# Tuning an antibody against Mfla_1738, one substitution at a time

The target is Mfla_1738, a UPF0225 family protein from Pseudomonadota. The site on it consists mostly of helices and loops, with a small contribution from strand residues, and mixes leucines and aromatic rings with charged side chains.

Target sequence: MKHTVPCPCESGDAYEQCCKRWHLGEPAPDAAALMRSRYTAYVLGLTDYLLHTWHPSTRPASLQDEAGSQPLKWLGLKVVQHEATGSNQAIVEFIARYKLNGKAERLHEHSRFVCEHGRWYYVDGDFIGD

The binder is an antibody Fv with a heavy chain (HC) and a light chain (LC).

Starting sequences: VH: EVQLVQSGAEVKKPGESLKISCKGSGYKSELDVIAWVRQMPGKGLEWMGMIGIEDGFLRYSPSFQGQVTISADKSITTAYLQWSSLKASDTAMYYCARIDLGGSELEMYWGQGTLVTVSS VL: DIVMTQTPLSSPVTLGQPASISCRSSQSLGSGNYEHYLSWLQQRPGQPPRLLIYKASKRFSGVPDRFSGSGAGTDFTLKISRVEAEDVGVYYCMQIYQVPYTFGGGTKVEIK

Predicted complex (target, then binder):
């Protein structure tokens, strides 16, 4: 793989200049960066990263084995809004597109994030119907 | 199969340059890196930094930033550690280690080490 | 930087007896109860390090079951249930949770 491969999160930067830093142990600088890094982790199958960056209060016990649910393919991400709601709290609204069983679908979510001890965590979110 | 082979021992004088190598094989994931680790005589292990062979992802320990250069040549799956001007305090064993954080099981393998001796 | 503190510095042990090595980190190496990125390495005399335990308690392939790891948060332990002559060497804990990756100072295991 060339080091100019675009990051799946569609930031416009190469993966190694974008989400790879967070995946290898640098704390994401804000909720939007964390959200993009988590989207990229879904694309790349980085299950441990997803669970590690999930707030403990809402973290699932496990994520589904990708081999058993492989029909889903991520097609792109758009960050609609990023808003600080406190010094250690934020909301990110995003639209993720995916293909499931040959059909294009959308995930539109208003996600909540908190920062604890210098690290951002995904808490939960509300799906937005269109 | 993962196997790391490092270049041979070096005897140098202060002020000389040096580039040592770590040759590996096939990398499996996006989070597969080669780390360089120093062990000074009779001391413990120190992480110097790491590089992704395939994509050039590079991070240095703050203690070694500006002191060494880490690089790679992906066409021969080789990582390098380089000094522009050696000091006697650079005398140490230098290991490379392959670390892959991309799976549920950690993959970690170590090279045999390269002894670097710097003396007048 | 995450500081890793090992105790004891030296652990002389009678053959066949257990050994226990402690590692404390300056901050948590995981999130809540989810896996902690603490590894244990063995360095036999004149050899490179090798991985024994990863994610605090998981034994790496080919490592004998007399080696076990435990702990969470900031406190971790490596145990050797019955020390054998081949277990002589220096043991290091290593965290790969946060850059820069760091090691403990090492614990020398020797036969007395």
């Amino acid at each position: 793989m060339k080091h100019t491969v675009p990051c799946p999160c569609e930031s416009g930067d190469a993966y190694e200049q974008c989400c790879k830093r967070w995946h290898l142990g640098e704390p994401a600088p804000d909720a939007a960066a964390l959200m993009r890094s988590r989207y990229t982790a879904y694309v790349l199958g980085l299950t441990d990263y997803l669970l590690h960056t999930w707030h403990p209060s809402t973290r699932p016990a496990s994520l589904q084995d990708e081999a058993g649910s492989q029909p889903l393919k991520w097609l792109g991400l758009k960050v609609v809004q990023h808003e600080a709601t406190g010094s250690n709290q934020a909301i990110v609204e995003f639209i993720a597109r995916y293909k499931l069983n040959g059909k294009a679908e959308r995930l539109h979510e208003h996600s909540r994030f908190v920062c604890e001890h210098g690290r951002w965590y995904y808490v939960d979110g509300d799906f937005i119907g269109d | 199969e993962v196997q790391l082979v490092q270049s041979g021992a070096e005897v140098k004088k202060p002020g000389e340059s040096l580039k040592i190598s770590c040759k590996g094989s096939g990398y499996k994931s996006e989070l597969d890196v080669i780390a360089w680790v120093r062990q000074m005589p009779g001391k413990g292990l120190e992480w110097m930094g790491m590089i992704g062979i395939e994509d050039g992802f590079l991070r240095y320990s703050p203690s070694f930033q500006g002191q060494v250069t880490i690089s790679a040549d992906k066409s021969i799956t080789t990582a390098y550690l380089q000094w522009s001007s050696l000091k006697a305090s650079d005398t140490a064993m230098y290991y490379c280690a392959r670390i892959d954080l991309g799976g549920s099981e950690l993959e970690m393998y170590w090279g045999q080490g390269t002894l670097v001796t710097v003396s007048s | 930087d995450i500081v890793m503190t090992q105790t004891p510095l030296s652990s002389p042990v009678t053959l066949g007896q257990p050994a226990s090595i402690s590692c404390r980190s300056s901050q948590s190496l995981g999130s809540g109860n989810y896996e902690h990125y603490l590894s244990w390495l063995q360095q036999r005399p004149g050899q490179p390090p090798r991985l024994l335990i990863y994610k605090a308690s998981k034994r790496f392939s080919g490592v004998p079951d007399r080696f076990s790891g435990s702990g969470a948060g900031t406190d971790f332990t490596l145990k050797i249930s019955r020390v054998e002559a081949e277990d002589v060497g220096v043991y290091y804990c290593m965290q790969i949770y946060q850059v820069p990756y760091t090691f403990g100072g090492g614990t020398k295991v020797e036969i007395k």

Numbering runs sequentially along each chain and follows no antibody scheme. All structures, and all verdicts on whether binding rises, falls or holds, come from computation and not from experiment. In each round, a script makes a substitution in the best design so far, called the parent.

## Round 1: HC F57Y

HC F57 rests against target E16, K20, R21 and L24. What happens when F57Y adds a hydroxyl to its ring?

Prediction: The substitution is expected to hurt badly, and the parent stays. No reliable bound arrangement emerges, so any explanation is tentative, but the hydroxyl may lack room or a hydrogen-bond partner.

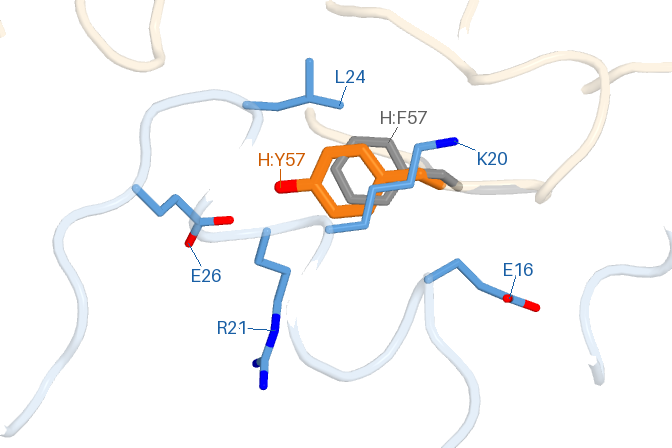
HC F57Y is overlaid on the parent's pose, with the old side chain in gray, the new one in orange, and target E16, K20, R21, L24 and E26 in blue. The close-ups each come from a single predicted structure, whose polar contacts are dashed; a bond that most other predictions lack is treated as absent in the text.

## Round 2: HC L31R

HC L31, in CDR-H1, sits among target K20, H23, L24 and L46. How does the long, charged side chain of L31R fare there?

Prediction: It is disfavored by the calculation, so leucine remains. The variant cannot be placed with confidence. Arginine probably pays for bringing a positive charge into a partly greasy patch beside target K20.

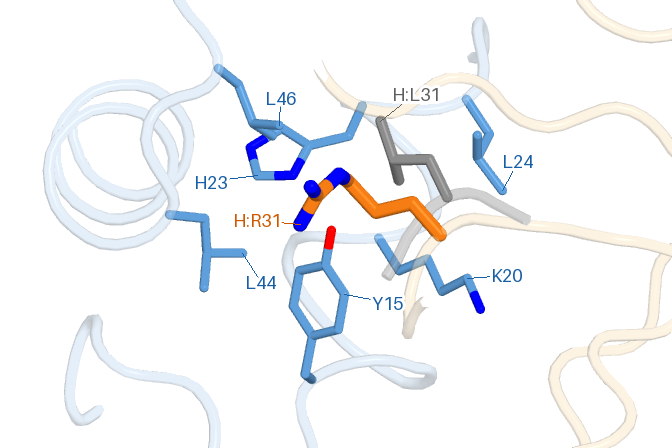
HC L31R is shown with target Y15, K20, H23, L24, L44 and L46.

## Round 3: LC Y97W

In CDR-L3, LC Y97 lies against target H52 and R119. What does the larger ring system of Y97W do?

Prediction: The modelled interaction gets stronger, and this variant becomes the parent. Tryptophan keeps the same partners, while LC S31 now also presses against target H52. A broader aromatic face may cover the flat histidine and arginine groups more fully.

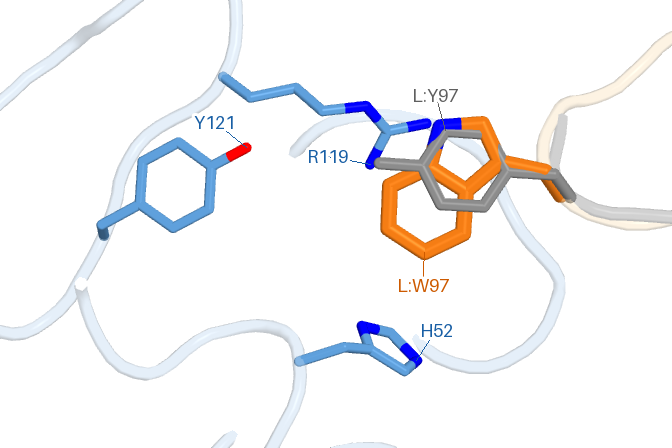
LC Y97W is shown with target H52, R119 and Y121.

## Round 4: LC N33D

LC N33, in CDR-L1, only grazes target R59. Does giving it a negative charge with N33D matter?

Prediction: Computed binding is essentially unchanged, and the parent is kept. The aspartate does form a salt bridge with target R59, but the attraction may be offset by the cost of stripping water from both charges.

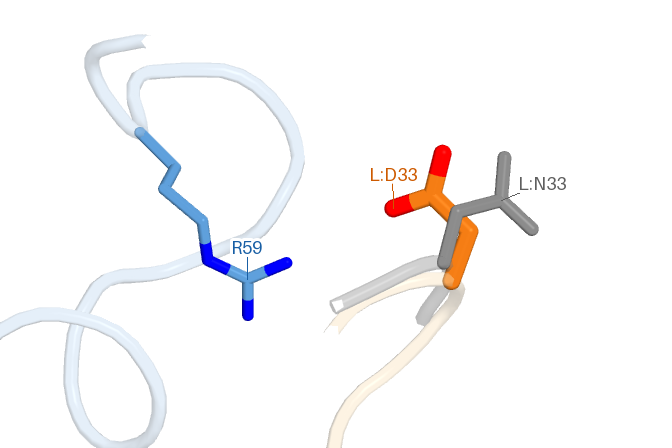
LC N33D is shown with target R59.

## Round 5: HC F57Y

In the parent carrying LC W97, HC F57 still meets target E16, K20, R21 and L24. How does F57Y behave in this background?

Prediction: It is again predicted to destabilize the complex severely and is dropped. As before, there is no trustworthy pose. The difficulty seems local to this CDR-H2 position, since the light-chain change does not relieve it.

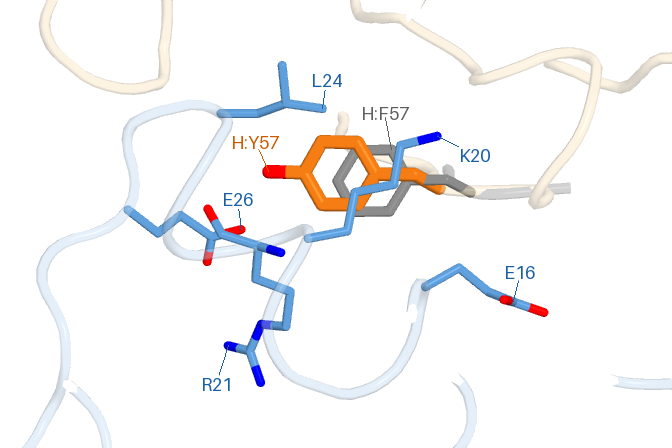
HC F57Y is overlaid on the parent's pose beside target E16, K20, R21, L24 and E26.

## Round 6: HC E30L

HC E30, in CDR-H1, touches target L44 and makes a backbone hydrogen bond to target K20. What follows when E30L trades its charge for a hydrocarbon?

Prediction: The change is expected to help and is carried forward. Leucine preserves those contacts and also packs against target Y15. The surface formed by target Y15 and L44 likely suits a nonpolar neighbor better than a carboxylate.

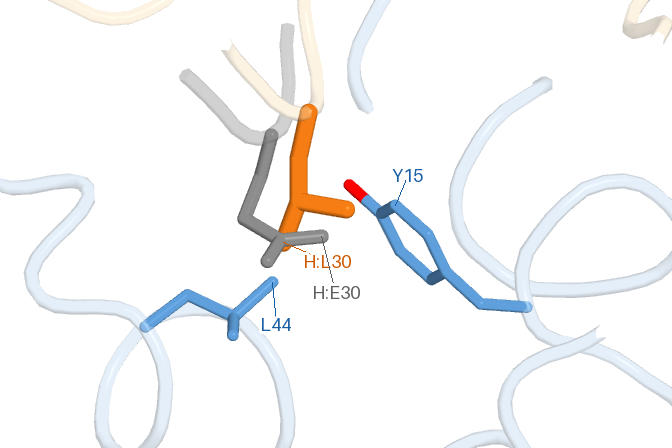
HC E30L is shown with target Y15 and L44.

## Round 7: HC L30Y

HC L30 now lies against target Y15 and L44, with its backbone bonded to target K20. What difference does the aromatic ring of L30Y make?

Prediction: The calculation finds little to choose between them, so leucine stays. Tyrosine makes the same contacts, although neighboring HC L31 loses touch with target Y15. The position appears to accept hydrophobic surface in more than one shape.

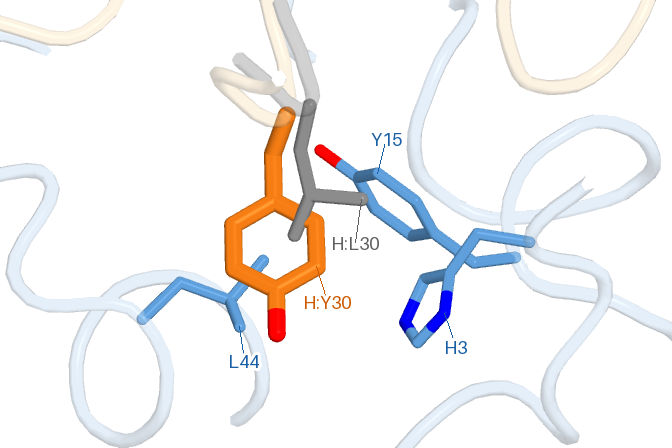
HC L30Y is shown with target H3, Y15 and L44.

## Round 8: HC F57L

The ring of HC F57 spans target E16, K20, R21 and L24. What if F57L makes the side chain smaller while keeping it nonpolar?

Prediction: The modelled interaction gets much weaker, and phenylalanine is retained. Leucine reaches target E16, K20 and L24 but misses R21. Nearby, HC D55 gains packing against target K20, and HC L31 loses target Y15. Hydrophobicity alone seems insufficient without the reach and flatness of the ring.

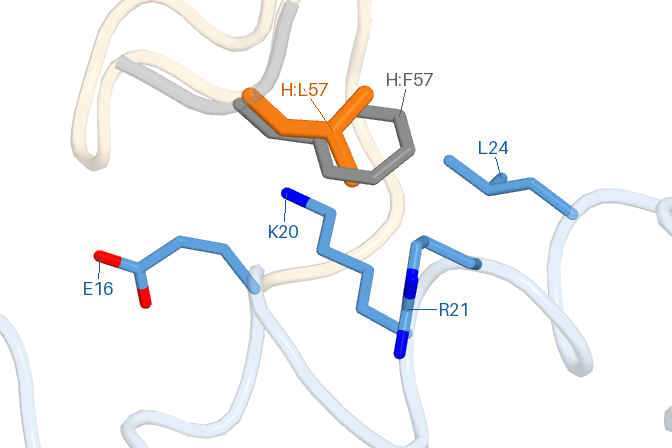
HC F57L is shown with target E16, K20, R21 and L24.

## Round 9: LC V99T

LC V99, in CDR-L3, nestles against target G25 and E26 and shares a backbone-to-backbone hydrogen bond with that glycine. What comes of V99T, which swaps a methyl for a hydroxyl?

Prediction: It is strongly disfavored by the calculation and is set aside. No dependable pose is available to inspect. Because the two side chains are so alike in shape, the likely problem is a polar group buried without a partner.

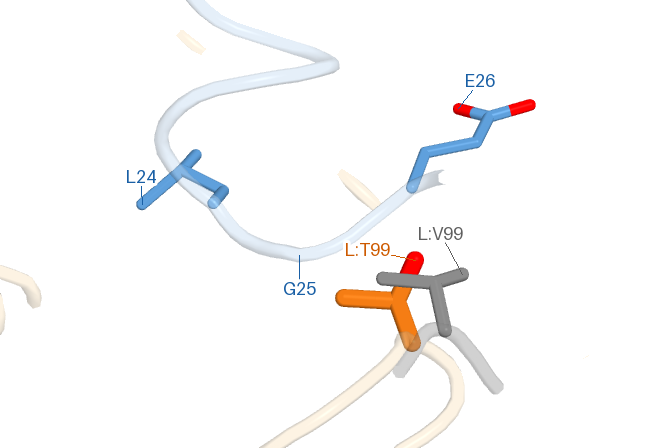
LC V99T is shown with target L24, G25 and E26.

## Round 10: LC G32Y

LC G32, in CDR-L1, makes only glancing contact with target P56. What is the effect of adding a large side chain through G32Y?

Prediction: Modelled binding holds about level, and the parent stands. Tyrosine packs against target P56 and makes a backbone hydrogen bond to target R59, while LC S31 loses its own backbone bond to that arginine. LC E35 also no longer sits close to the like-charged target D48. These gains and losses may roughly cancel.

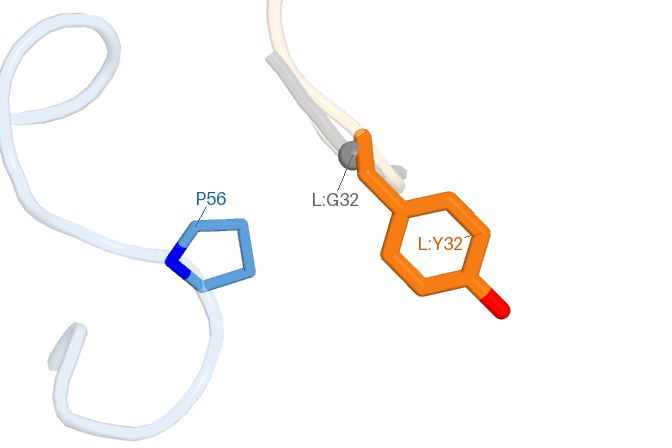
LC G32Y is shown with target P56.

## Round 11: HC D55R

HC D55, in CDR-H2, forms a salt bridge with target K20 but also lies against the negatively charged target E16. How does reversing its charge with D55R play out?

Prediction: The reversal is predicted to destabilize the complex greatly, so aspartate stays. The variant's placement is uncertain. Arginine could in principle pair with target E16, but added bulk and repulsion from target K20 probably outweigh that.

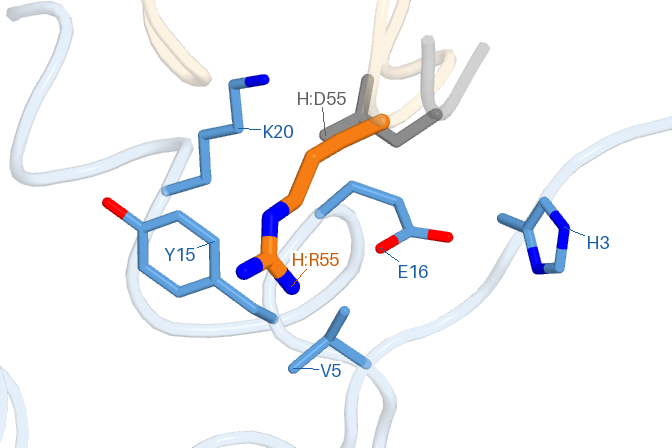
HC D55R is overlaid on the parent's pose near target H3, V5, Y15, E16 and K20.

## Round 12: HC F57W

HC F57 contacts target E16, K20, R21 and L24 with a single ring. What happens with the fused rings of F57W?

Prediction: Tryptophan is expected to hurt a great deal and is not adopted. It yields no convincing bound structure. With tyrosine and leucine also disfavored, this spot seems closely matched to the size and shape of phenylalanine.

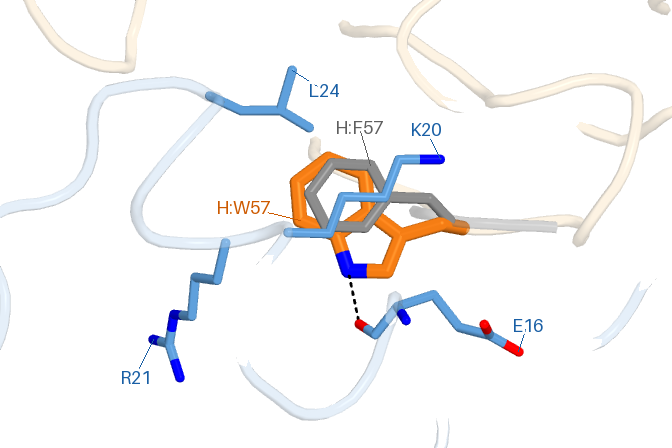
HC F57W is shown with target E16, K20, R21 and L24.

## Round 13: LC S31F

LC S31, in CDR-L1, touches target H52 and hydrogen-bonds to its backbone. It also bonds to target R59 through both its own side chain and backbone. How does S31F change things?

Prediction: The modelled interaction becomes far weaker, and serine is kept. Phenylalanine finds packing against target H55, P56, E116 and Y121 and retains the backbone bond to target R59. The new surface apparently cannot repay the loss of serine's side-chain hydrogen bonds and its contact with target H52.

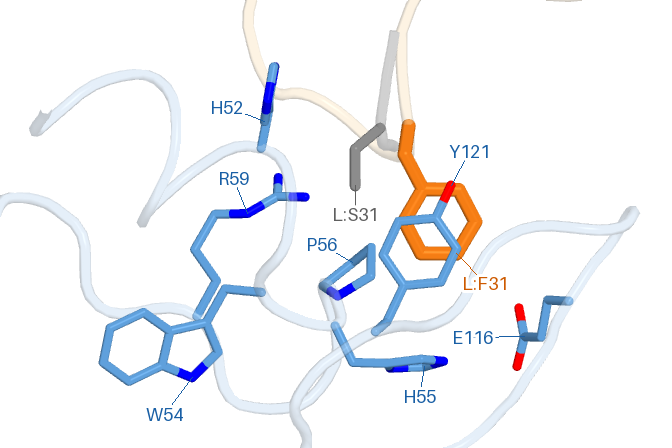
LC S31F is shown with target H52, W54, H55, P56, R59, E116 and Y121.

## Round 14: LC W97P

LC W97 leans on target H52 and R119. What does W97P, which puts a compact, rigid residue in the loop, do here?

Prediction: Proline is heavily disfavored by the calculation, leaving the parent in place. It merely brushes target G25, and LC S31 loses its hold on target H52 and its side-chain bond to target R59. Fresh packing of LC Y37 against target D48 and LC Q98 against target R119 seems too little to compensate. The large ring may support neighboring contacts as well as making its own.

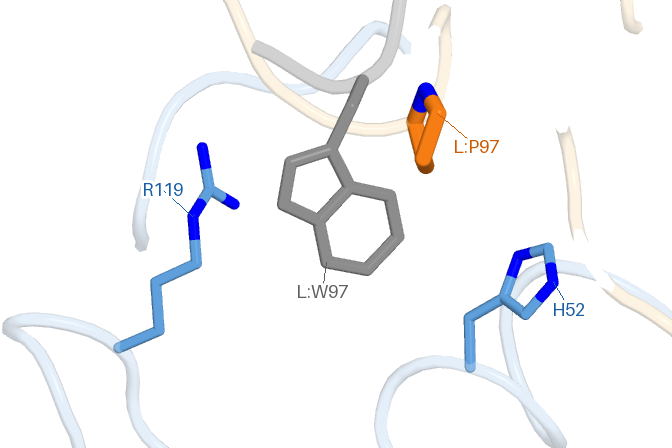
LC W97P is shown with target H52 and R119.

## Round 15: HC E54Q

HC E54, in CDR-H2, is just within reach of target H3. What results from neutralizing it with E54Q?

Prediction: The change is expected to be about neutral and is not carried forward. Glutamine likewise only skims target H3, suggesting that charge matters little at this edge. HC M50 loses contact with target L24, with no evident net cost.

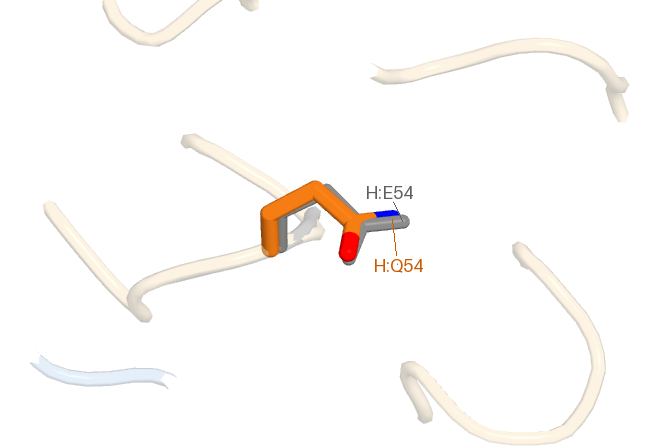
HC E54Q is shown with no target residue near enough to draw.

## The resulting design

The best design overall carries HC E30L/LC Y97W. It is predicted to bind far better than the starting antibody, with moderate confidence in the modelled interface.

Final sequences: VH: EVQLVQSGAEVKKPGESLKISCKGSGYKSLLDVIAWVRQMPGKGLEWMGMIGIEDGFLRYSPSFQGQVTISADKSITTAYLQWSSLKASDTAMYYCARIDLGGSELEMYWGQGTLVTVSS VL: DIVMTQTPLSSPVTLGQPASISCRSSQSLGSGNYEHYLSWLQQRPGQPPRLLIYKASKRFSGVPDRFSGSGAGTDFTLKISRVEAEDVGVYYCMQIWQVPYTFGGGTKVEIK

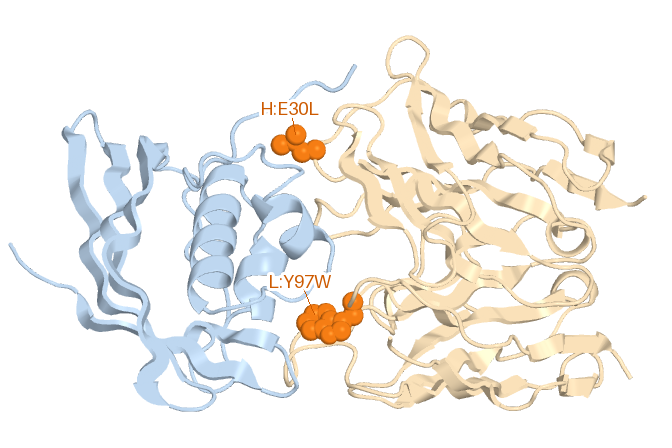
The whole final complex is shown with the target in pale blue, the binder in pale orange, and the HC E30L/LC Y97W side chains as orange spheres.

## What this target wants from a binder

On the heavy chain, the predictions favor hydrophobic contact around target Y15, K20, L24 and L44. That means leucine or tyrosine at HC 30, leucine over arginine at HC 31, and phenylalanine at HC 57, where every alternative tried fares much worse. Aspartate is preferred to arginine at HC 55, opposite target K20.

On the light chain, they favor a broad aromatic at LC 97 against target H52 and R119, a small hydrogen-bonding serine at LC 31 for target H52 and R59, and nonpolar valine at LC 99 beside target G25 and E26.

The calculations argue against positive charge near target K20, a hydroxyl at HC 57 or LC 99, bulk at LC 31 and proline at LC 97. The substitutions tried at the fringe (LC 32, LC 33 and HC 54) leave predicted binding about the same, even when they add packing or a salt bridge.